# Editing an antibody Fv against a GNAT-family acetyltransferase

The starting design is an antibody Fv that sits across a helix, strands and loops of a GNAT-family acetyltransferase from Burkholderiaceae. The structures and binding effects described here are all computed predictions, not measurements.

Target: MNETRLPDAPVHYKCIMVRALESSDMEAFAEIMSLPGVRRGTLSVGYRSPEQLAAWYERRLKTGVNVCAVIGERVVGHASLEIHAQSRSHSAHLGLAVHDAYHGRGVGSALLQSLIDCADAALGLRRIDLTVFSDNAPAIALYRKSGFVEEGASRGFALRDGVLADVLHMARLVDAPRFQTN

Starting design: VH: QVQLQESGPGLVKPSETLSLTCTVSGGSLSGFYWSWIRQPPGKGLEWIGYILSQGYAAYNPSLKSRVTISVDTAKNQFSLNLNSVTAADTAVYYCARRKKYIKPDDPNPDDLYVWGQGTPVTVSS VL: DIVMTQSPLSLPVTPGEPASMSCRSSQSFGNSDVDGPLDWYLQKPGQSPQLLIYLASGRASGVSDRFSGSGSGTNFTLKISRVEAEDVGVYYCMQREELPLTFGPGTKVDIK

This is the structural model for those sequences.
């Protein structure tokens, strides 16, 4: 049974603090998850109360790492690693959301770097995977800059505003096996 | 009903460490930013830093090399240590509590911001 | 660091008349339509600061409706519709957009 590990201490990226998400953050987390841009950029329907998010948070404490980004006193972003089980326990799925009003300020980069550092140094993960809508150019650029590579696409993966939406599957590997030539 | 009370020595010698404690009564430490602010004589207010009940702290860069804020959840207290003080550190020191999430349509609750009474500290030989 | 400035630094007032003071930030705040992370405090003589206005325009508990706050971007205003003797003290604005949290230098309100 895998133990969930949290960051040892807050990490600061310029004016951005990245720290463990806490149960007292659920009202701020609910605000972020309700924002139009966040809803459009995630697979969730986006109608979760702070109480529903607290229940989600309690379950996720056992299976991964959850962090938030703070500017001043405002929680402005969230990111998570959900660690897979058994033969996939070397890997985790990444989720990331940034408050609509705080794009372009380095919040996504700070969250992502913090989780990558945790994955590599503290958890010993060898793979991080994610899904991202194919039209989310800013997110795709962020992931590419951090070493994520596209592994495939799923057409019509989600329904978004009544229209089928495609996603890309991306992953970052550490110590990946070399390609074999045939 | 939450009350904050600063305590500690009112006189500190130069180069020594200033140590203050804020005792919180009538409420829990969780869910808030616990802050230290100071006011030199006849001057304005300067934010020193804050701490969360889990121990996460942030500091004013102007003081970061000399300041530590800590929390003791068992005693319902948080503390300030400021090393290597000079006359410039003479001030009234306040502890304060701020709610982590403040929204515009919240009721006008008494727990948005709470300040202690302040404690004067003089740095002198 | 976000620098906060206030004007005037000294504001002599006459009871019964309106008063107004301003606060300016060196940077525009975030994009929230309903909140600027800008608060106003009053420090009466011999007292600790007390919150008057939060999020640019919200009145704190127990604050008279004679006080109103407004503004966005870099410019913020505190108004008193009718000054009373109890309003004497120093009025500070404070930003919570970025660390370090910073206060303006204060507007000292005195009776003429």
């Amino acid at each position: 049974m895998n133990e969930t590990r949290l960051p040892d201490a807050p990490v600061h990226y310029k004016c951005i603090m990245v720290r463990a998400l806490e149960s007292s953050d659920m009202e701020a987390f609910a605000e972020i998850m309700s924002l139009p841009g966040v809803r459009r950029g995630t697979l969730s329907v986006g109608y979760r109360s702070p109480e529903q998010l607290a229940a989600w948070y309690e379950r996720r404490l056992k299976t991964g790492v959850n962090v938030c980004a703070v500017i001043g006193e405002r929680v402005v972003g969230h990111a998570s690693l959900e660690i897979h089980a058994q033969s996939r326990s070397h890997s985790a799925h990444l989720g990331l959301a940034v408050h609509d009003a705080y794009h372009g300020r380095g919040v996504g980069s700070a969250l992502l770097q913090s989780l990558i550092d945790c994955a590599d140094a503290a958890l010993g993960l060898r793979r991080i995977d994610l899904t991202v809508f194919s039209d989310n150019a800013p997110a795709i650029a962020l992931y590419r800059k951090s070493g994520f590579v596209e592994e495939g696409a799923s057409r019509g993966f989600a329904l978004r505003d009544g229209v089928l939406a495609d996603v890309l599957h991306m992953a970052r590997l550490v110590d990946a096996p070399r390609f074999q030539t045939n | 009903q939450v009350q904050l009370q600063e305590s500690g020595p009112g006189l500190v010698k130069p180069s020594e460490t200033l140590s203050l404690t804020c005792t919180v009564s009538g409420g829990s430490l969780s869910g808030f930013y616990w802050s230290w602010i100071r006011q030199p004589p006849g001057k304005g207010l300067e934010w020193i830093g804050y701490i969360l009940s889990q121990g996460y702290a942030a500091y004013n860069p102007s003081l970061k090399s000399r300041v530590t804020i800590s929390v003791d959840t068992a005693k319902n207290q948080f503390s300030l240590n400021l090393n290597s003080v000079t006359a410039a550190d003479t001030a009234v020191y306040y502890c304060a509590r701020r709610k982590k999430y403040i929204k515009p349509d919240d009721p006008n609750p008494d727990d948005l911001y709470v300040w202690g009474q302040g404690t004067p500290v003089t740095v002198s030989s | 660091d976000i620098v906060m400035t206030q004007s005037p630094l000294s504001l002599p007032v006459t009871p019964g008349e309106p008063a107004s003071m301003s606060c300016r930030s060196s940077q525009s705040f975030g994009n929230s339509d309903v909140d600027g992370p800008l608060d106003w405090y009053l420090q009466k003589p011999g007292q600790s600061p007390q919150l008057l206005i939060y999020l640019a325009s919200g009145r704190a508990s127990g604050v008279s409706d004679r006080f109103s706050g407004s503004g966005s971007g870099t410019n913020f205003t505190l108004k008193i519709s009718r000054v009373e003797a109890e309003d004497v003290g120093v009025y500070y604005c404070m930003q919570r957009e970025e660390l370090p949290l910073t206060f303006g230098p204060g507007t000292k309100v005195d009776i003429k």

Numbering is sequential along each chain. Heavy-chain CDR-H2 lies over target M17, R19 and A20, while CDR-H3 meets the acidic stretch from target E22 to E31. Both chains converge on the target loop carrying G72 and E73, and the light chain also reaches target A101, Y102 and R105.

## 1. Heavy-chain Y50F

What happens when this CDR-H2 tyrosine loses its hydroxyl?

Prediction: The mutant underperforms the starting design by a wide margin in silico. Heavy-chain Y50 packs against target M17 and hydrogen-bonds to the backbone of target G72. Phenylalanine cannot make that bond, which may be why no reliable binding pose emerges.

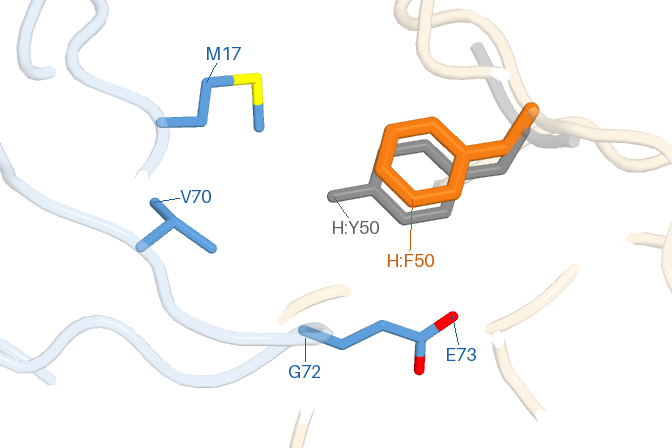
Heavy-chain Y50F beside target M17, G72 and E73, with the old side chain gray, the new one orange and target residues blue. Throughout, dashed lines are the polar contacts of just the one model drawn; some don't hold up in repeat predictions, and the text doesn't count them.

## 2. Heavy-chain Y101V

How does valine compare with tyrosine in CDR-H3?

Prediction: The edit is expected to reduce affinity sharply. Heavy-chain Y101 lies against target E27 and A28 and hydrogen-bonds to E31. Valine has neither the reach nor the hydroxyl, a plausible reason the complex cannot be modelled with confidence.

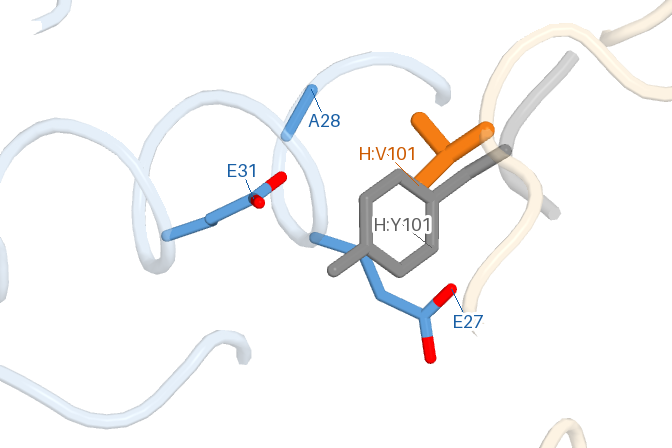
Heavy-chain Y101V near target E27, A28 and E31.

## 3. Light-chain R96Y

What does trading a CDR-L3 charge for a ring do?

Prediction: This mutant falls far behind the running best in silico. Light-chain R96 forms a salt bridge with target E73, which neutral tyrosine cannot replace. The pose becomes uncertain, suggesting that the charge helps hold the Fv in place.

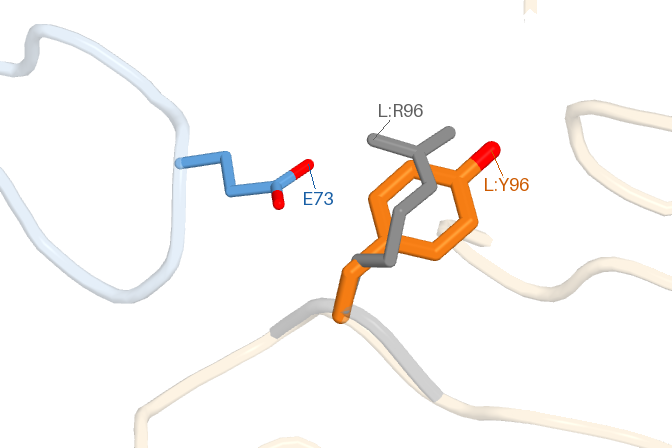
Light-chain R96Y, laid onto the earlier pose, with target E73.

## 4. Heavy-chain Y50L and K100R

How do leucine in CDR-H2 and arginine in CDR-H3 fare together?

Prediction: A large reduction in affinity is expected, and no dependable pose appears. Leucine, like phenylalanine, cannot hydrogen-bond to target G72. Arginine keeps the charge with which heavy-chain K100 pairs with target E22 and D25, but changes its shape. The position 50 edit could suffice to explain the loss, so arginine cannot be judged separately.

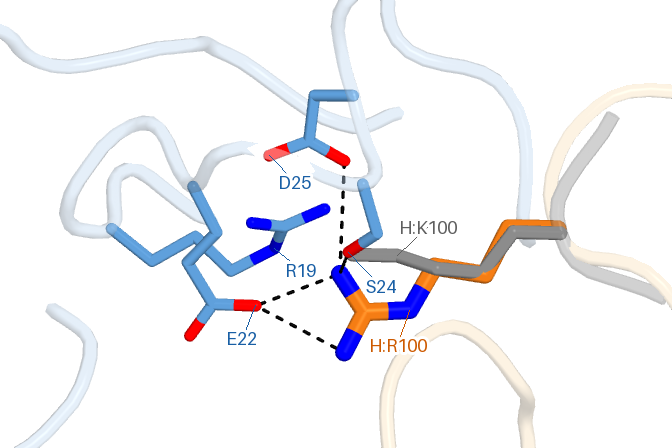
Heavy-chain K100R among target R19, E22, S24 and D25.

## 5. Heavy-chain Q54S

What follows from shortening this polar CDR-H2 side chain?

Prediction: The mutant outperforms the running best in silico and replaces it. Glutamine only rests against target E22, whereas serine hydrogen-bonds to it, probably because its hydroxyl suits the spacing.

Elsewhere, light-chain E97 gains a hydrogen bond to target Y13 and loses its salt bridge to R105. Heavy-chain Y50 also loses its packing on target M17 and its bond to G72, so those contacts are not indispensable in every pose.

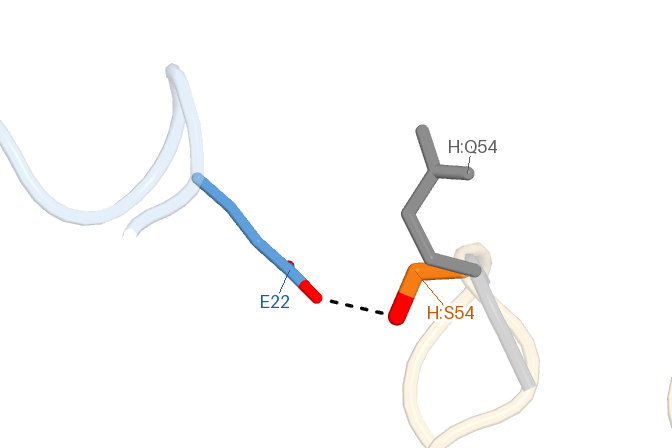
Heavy-chain Q54S beside target E22, with the old binder laid onto the new pose.

## 6. Heavy-chain S30R

What does a long, positive side chain do in CDR-H1?

Prediction: Expected affinity is about the same, and the edit is not kept. Serine grazes target S24, while arginine hydrogen-bonds to target S23. The bond from light-chain E97 to target Y13 disappears, possibly offsetting the new one.

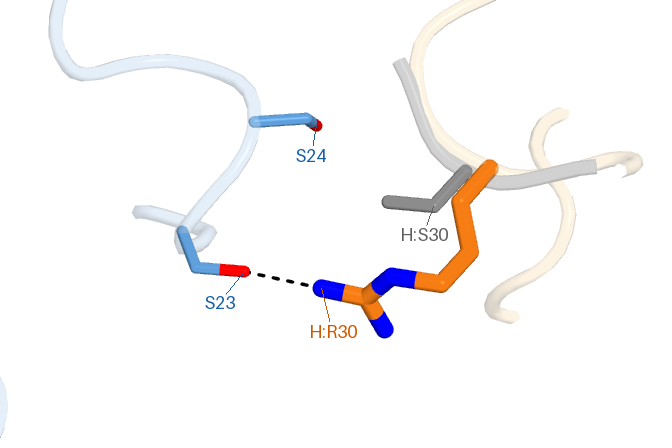
Heavy-chain S30R near target S23 and S24.

## 7. Light-chain P37Y

How does tyrosine fare in place of a CDR-L1 proline?

Prediction: The edit is expected to enhance affinity greatly, and this mutant becomes the running best. Proline scarcely reaches target R74, but tyrosine packs against both E73 and R74. Its broad ring likely fills unused space along their side chains.

Heavy-chain Y56 also gains packing on target P10 and A20, and light-chain E98 gains a salt bridge to target R105. Light-chain E97 loses its bond to target Y13.

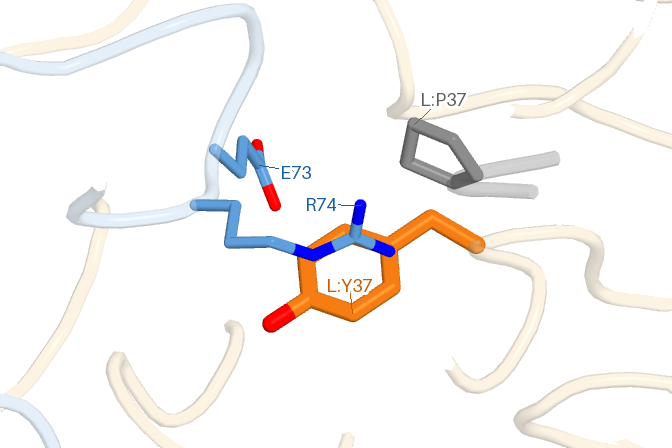
Light-chain P37Y with target E73 and R74.

## 8. Heavy-chain K103R and light-chain V34Y

What if arginine in CDR-H3 accompanies another tyrosine in CDR-L1?

Prediction: The pair underperforms in silico. Heavy-chain position 103 only brushes target E27 with either side chain. Light-chain V34 lightly touches target R74, H99 and A101, whereas tyrosine packs on target L35, H99 and A101. The added packing does not explain the decline.

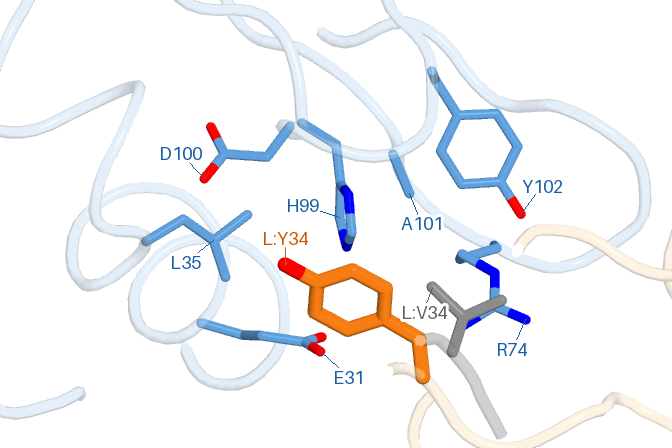
Light-chain V34Y among target L35, R74, H99 and A101.

## 9. Heavy-chain K103R

What does that arginine do alone?

Prediction: The mutant is level with the running best in silico and is not carried forward. Arginine turns a glancing contact with target E27 into a salt bridge, perhaps too exposed to water to add much. This points to light-chain V34Y, alone or in combination, as the previous mutant's liability.

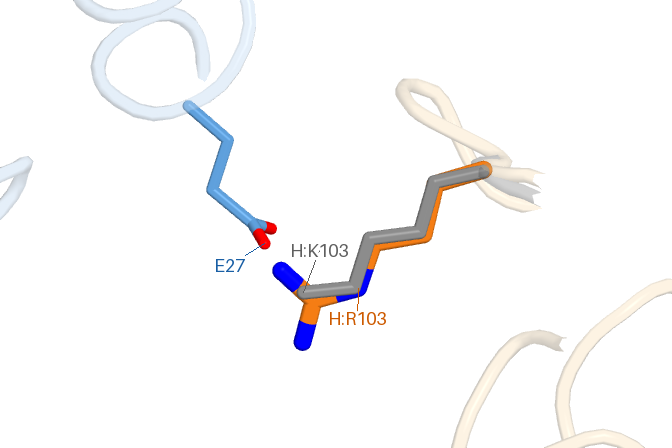
Heavy-chain K103R beside target E27.

## 10. Heavy-chain A58R and K103N

What comes of enlarging a CDR-H2 residue while neutralizing one in CDR-H3?

Prediction: Affinity is expected to drop steeply, with no trustworthy pose. Heavy-chain A58 just touches target M17, and K103 just touches target E27. Arginine may crowd the methionine, or asparagine may remove a useful charge near the acidic helix. The pair cannot tell us which.

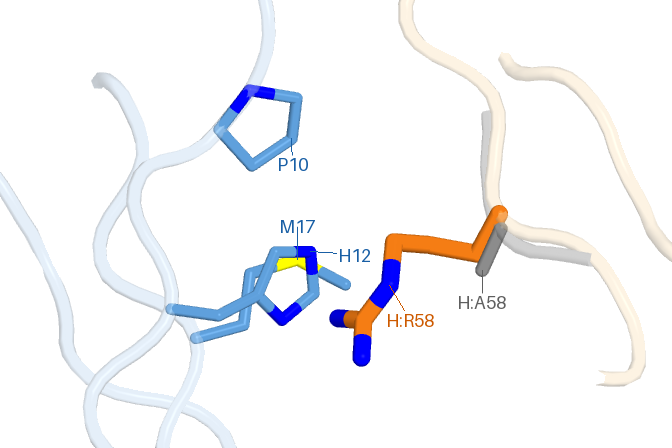
Heavy-chain A58R, laid onto the earlier pose, near target P10, H12 and M17.

## 11. Heavy-chain G55Y and K100D

How does a ring in CDR-H2 combine with a charge reversal in CDR-H3?

Prediction: In silico, this mutant badly underperforms and finds no convincing pose. Heavy-chain K100, although close to the positive target R19, forms salt bridges with E22 and D25 and hydrogen-bonds to S24. Aspartate would probably repel those acids. Heavy-chain G55 has no steady target contact, but replacing glycine could also strain its loop.

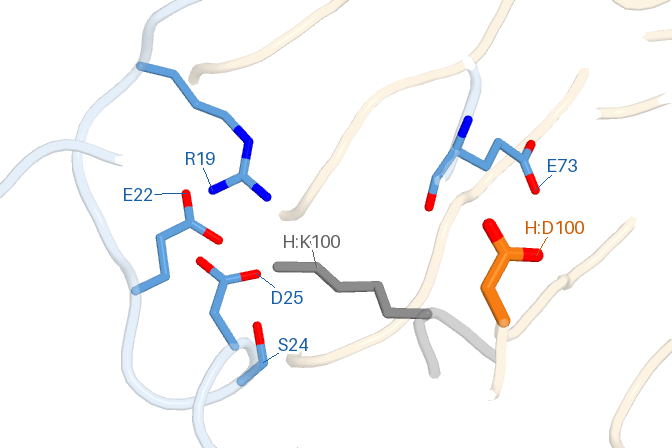
Heavy-chain K100D, laid onto the earlier pose, among target R19, E22, S24 and D25.

## 12. Heavy-chain D106S and light-chain G36N

What do serine in CDR-H3 and asparagine in CDR-L1 do together?

Prediction: They are expected to enhance affinity, and both join the running best. Neither position steadily contacts the target before or after. Heavy-chain Y56 loses its packing on target P10, and light-chain E98 its salt bridge to target R105, so contacts do not account for the gain. Altered loop shape or less negative charge might, but neither edit can be credited alone.

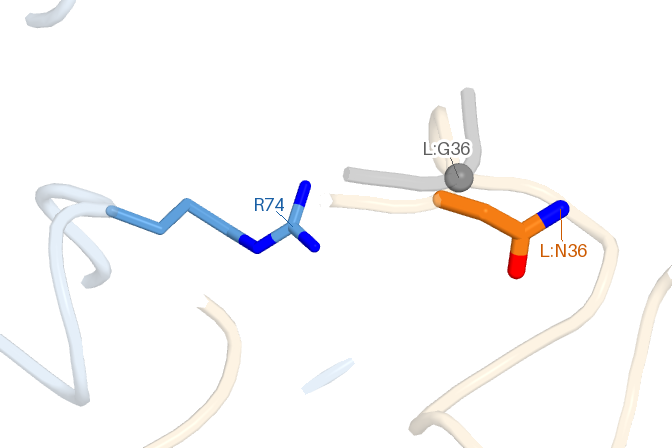
Light-chain G36N near target R74.

## 13. Heavy-chain Y50E

What happens with an acid at this CDR-H2 position?

Prediction: The mutant trails far behind in silico, without a credible pose. Heavy-chain Y50 now only skims target M17, G72 and E73, but glutamate would bring like charge near E73. Given the phenylalanine and leucine mutants too, the position seems to prefer a neutral ring with a hydroxyl.

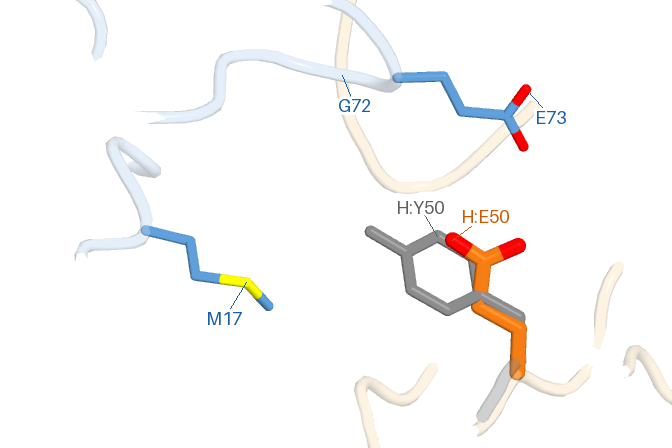
Heavy-chain Y50E, laid onto the earlier pose, near target M17, G72 and E73.

## 14. Heavy-chain R98E

What does reversing the charge at the base of CDR-H3 do?

Prediction: Greatly reduced affinity is expected. Heavy-chain R98 packs against target E73 and forms a salt bridge with it. Glutamate likely turns attraction into repulsion, and the complex has no reliable pose.

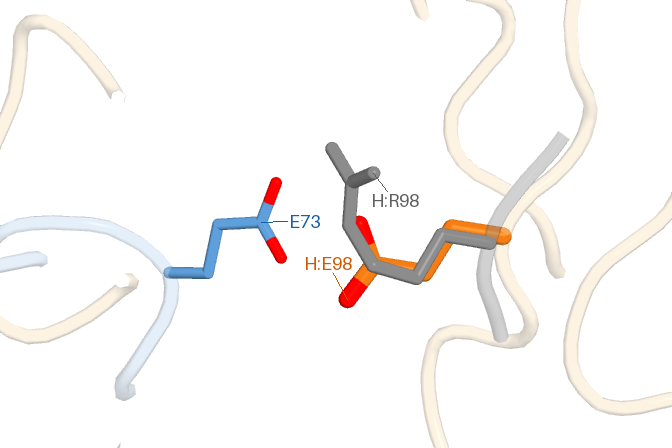
Heavy-chain R98E, laid onto the earlier pose, with target E73.

## 15. Heavy-chain Y101E and light-chain N31F

How does an acid in CDR-H3 pair with a ring in CDR-L1?

Prediction: Together they underperform the running best in silico. Heavy-chain E101 keeps tyrosine's packing on target E27 and A28, but loses E31 and sits near the like-charged D25. Light-chain F31 packs on target A101 and R105, where asparagine only grazed A101. Glutamate is the likelier cause, though it is not tested alone.

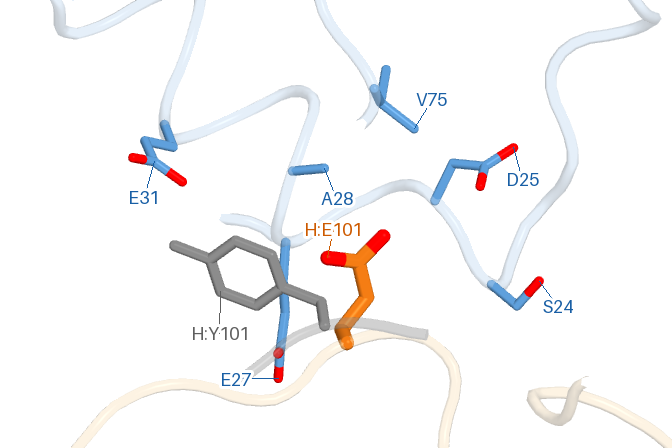
Heavy-chain Y101E near target D25, E27, A28 and E31.

## 16. Heavy-chain Y56F and Y101P

What results from replacing tyrosines in both CDR-H2 and CDR-H3?

Prediction: These edits are expected to reduce affinity. Heavy-chain Y56 packs on target R19 and A20 and hydrogen-bonds to the A20 backbone, while phenylalanine packs on M17 and R19 without that bond. Heavy-chain P101 keeps target E27 but loses A28 and E31. Either loss could contribute.

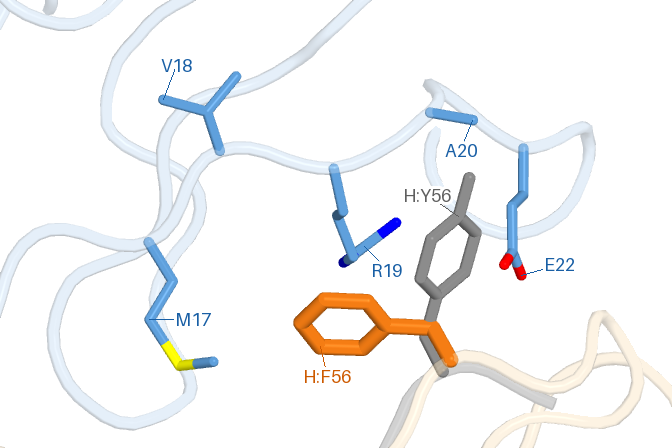
Heavy-chain Y56F near target M17, R19 and A20.

## The final design

Mutant 12 is the best overall, carrying heavy-chain Q54S and D106S with light-chain G36N and P37Y. It far outperforms the starting design in silico, and its interface is modelled with confidence.

Final design: VH: QVQLQESGPGLVKPSETLSLTCTVSGGSLSGFYWSWIRQPPGKGLEWIGYILSSGYAAYNPSLKSRVTISVDTAKNQFSLNLNSVTAADTAVYYCARRKKYIKPDSPNPDDLYVWGQGTPVTVSS VL: DIVMTQSPLSLPVTPGEPASMSCRSSQSFGNSDVDNYLDWYLQKPGQSPQLLIYLASGRASGVSDRFSGSGSGTNFTLKISRVEAEDVGVYYCMQREELPLTFGPGTKVDIK

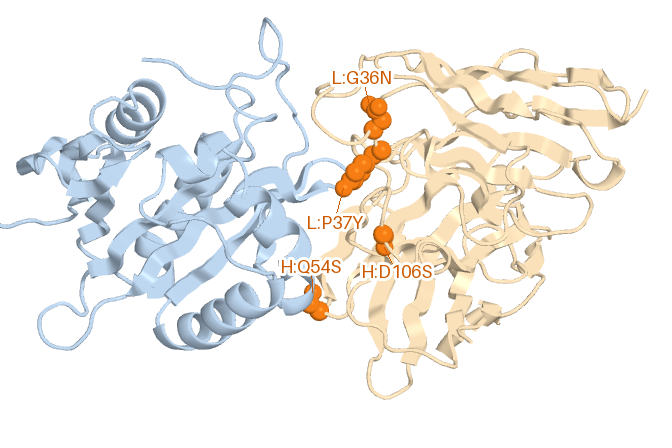
The final complex, with the target pale blue, the binder pale orange and side chains that differ from the start as orange spheres.

## What does this target want from a binder?

The predictions favor surrounding target E73 with positive charge and rings. Heavy-chain R98 and light-chain R96 supply the salt bridges, while heavy-chain Y33 and light-chain Y37 and L101 pack against it. Neighboring target R74 takes packing from light-chain V34 and Y37 and a salt bridge from light-chain E97.

Along the target's acidic stretch, they favor a small hydrogen-bond donor at heavy-chain 54, lysine at 100, and tyrosine at 101 to reach target E31. Heavy-chain Y56 covers target R19 and A20, and heavy-chain Y50 appears worth keeping despite its light final contacts.

They disfavor acids at heavy-chain 50 and 98 and removal of the charge at light-chain 96. Paired edits also caution against acids at heavy-chain 100 and 101 and a bulky ring at light-chain 34. Extra polar contacts from arginine at heavy-chain 30 or 103 bring no clear predicted gain.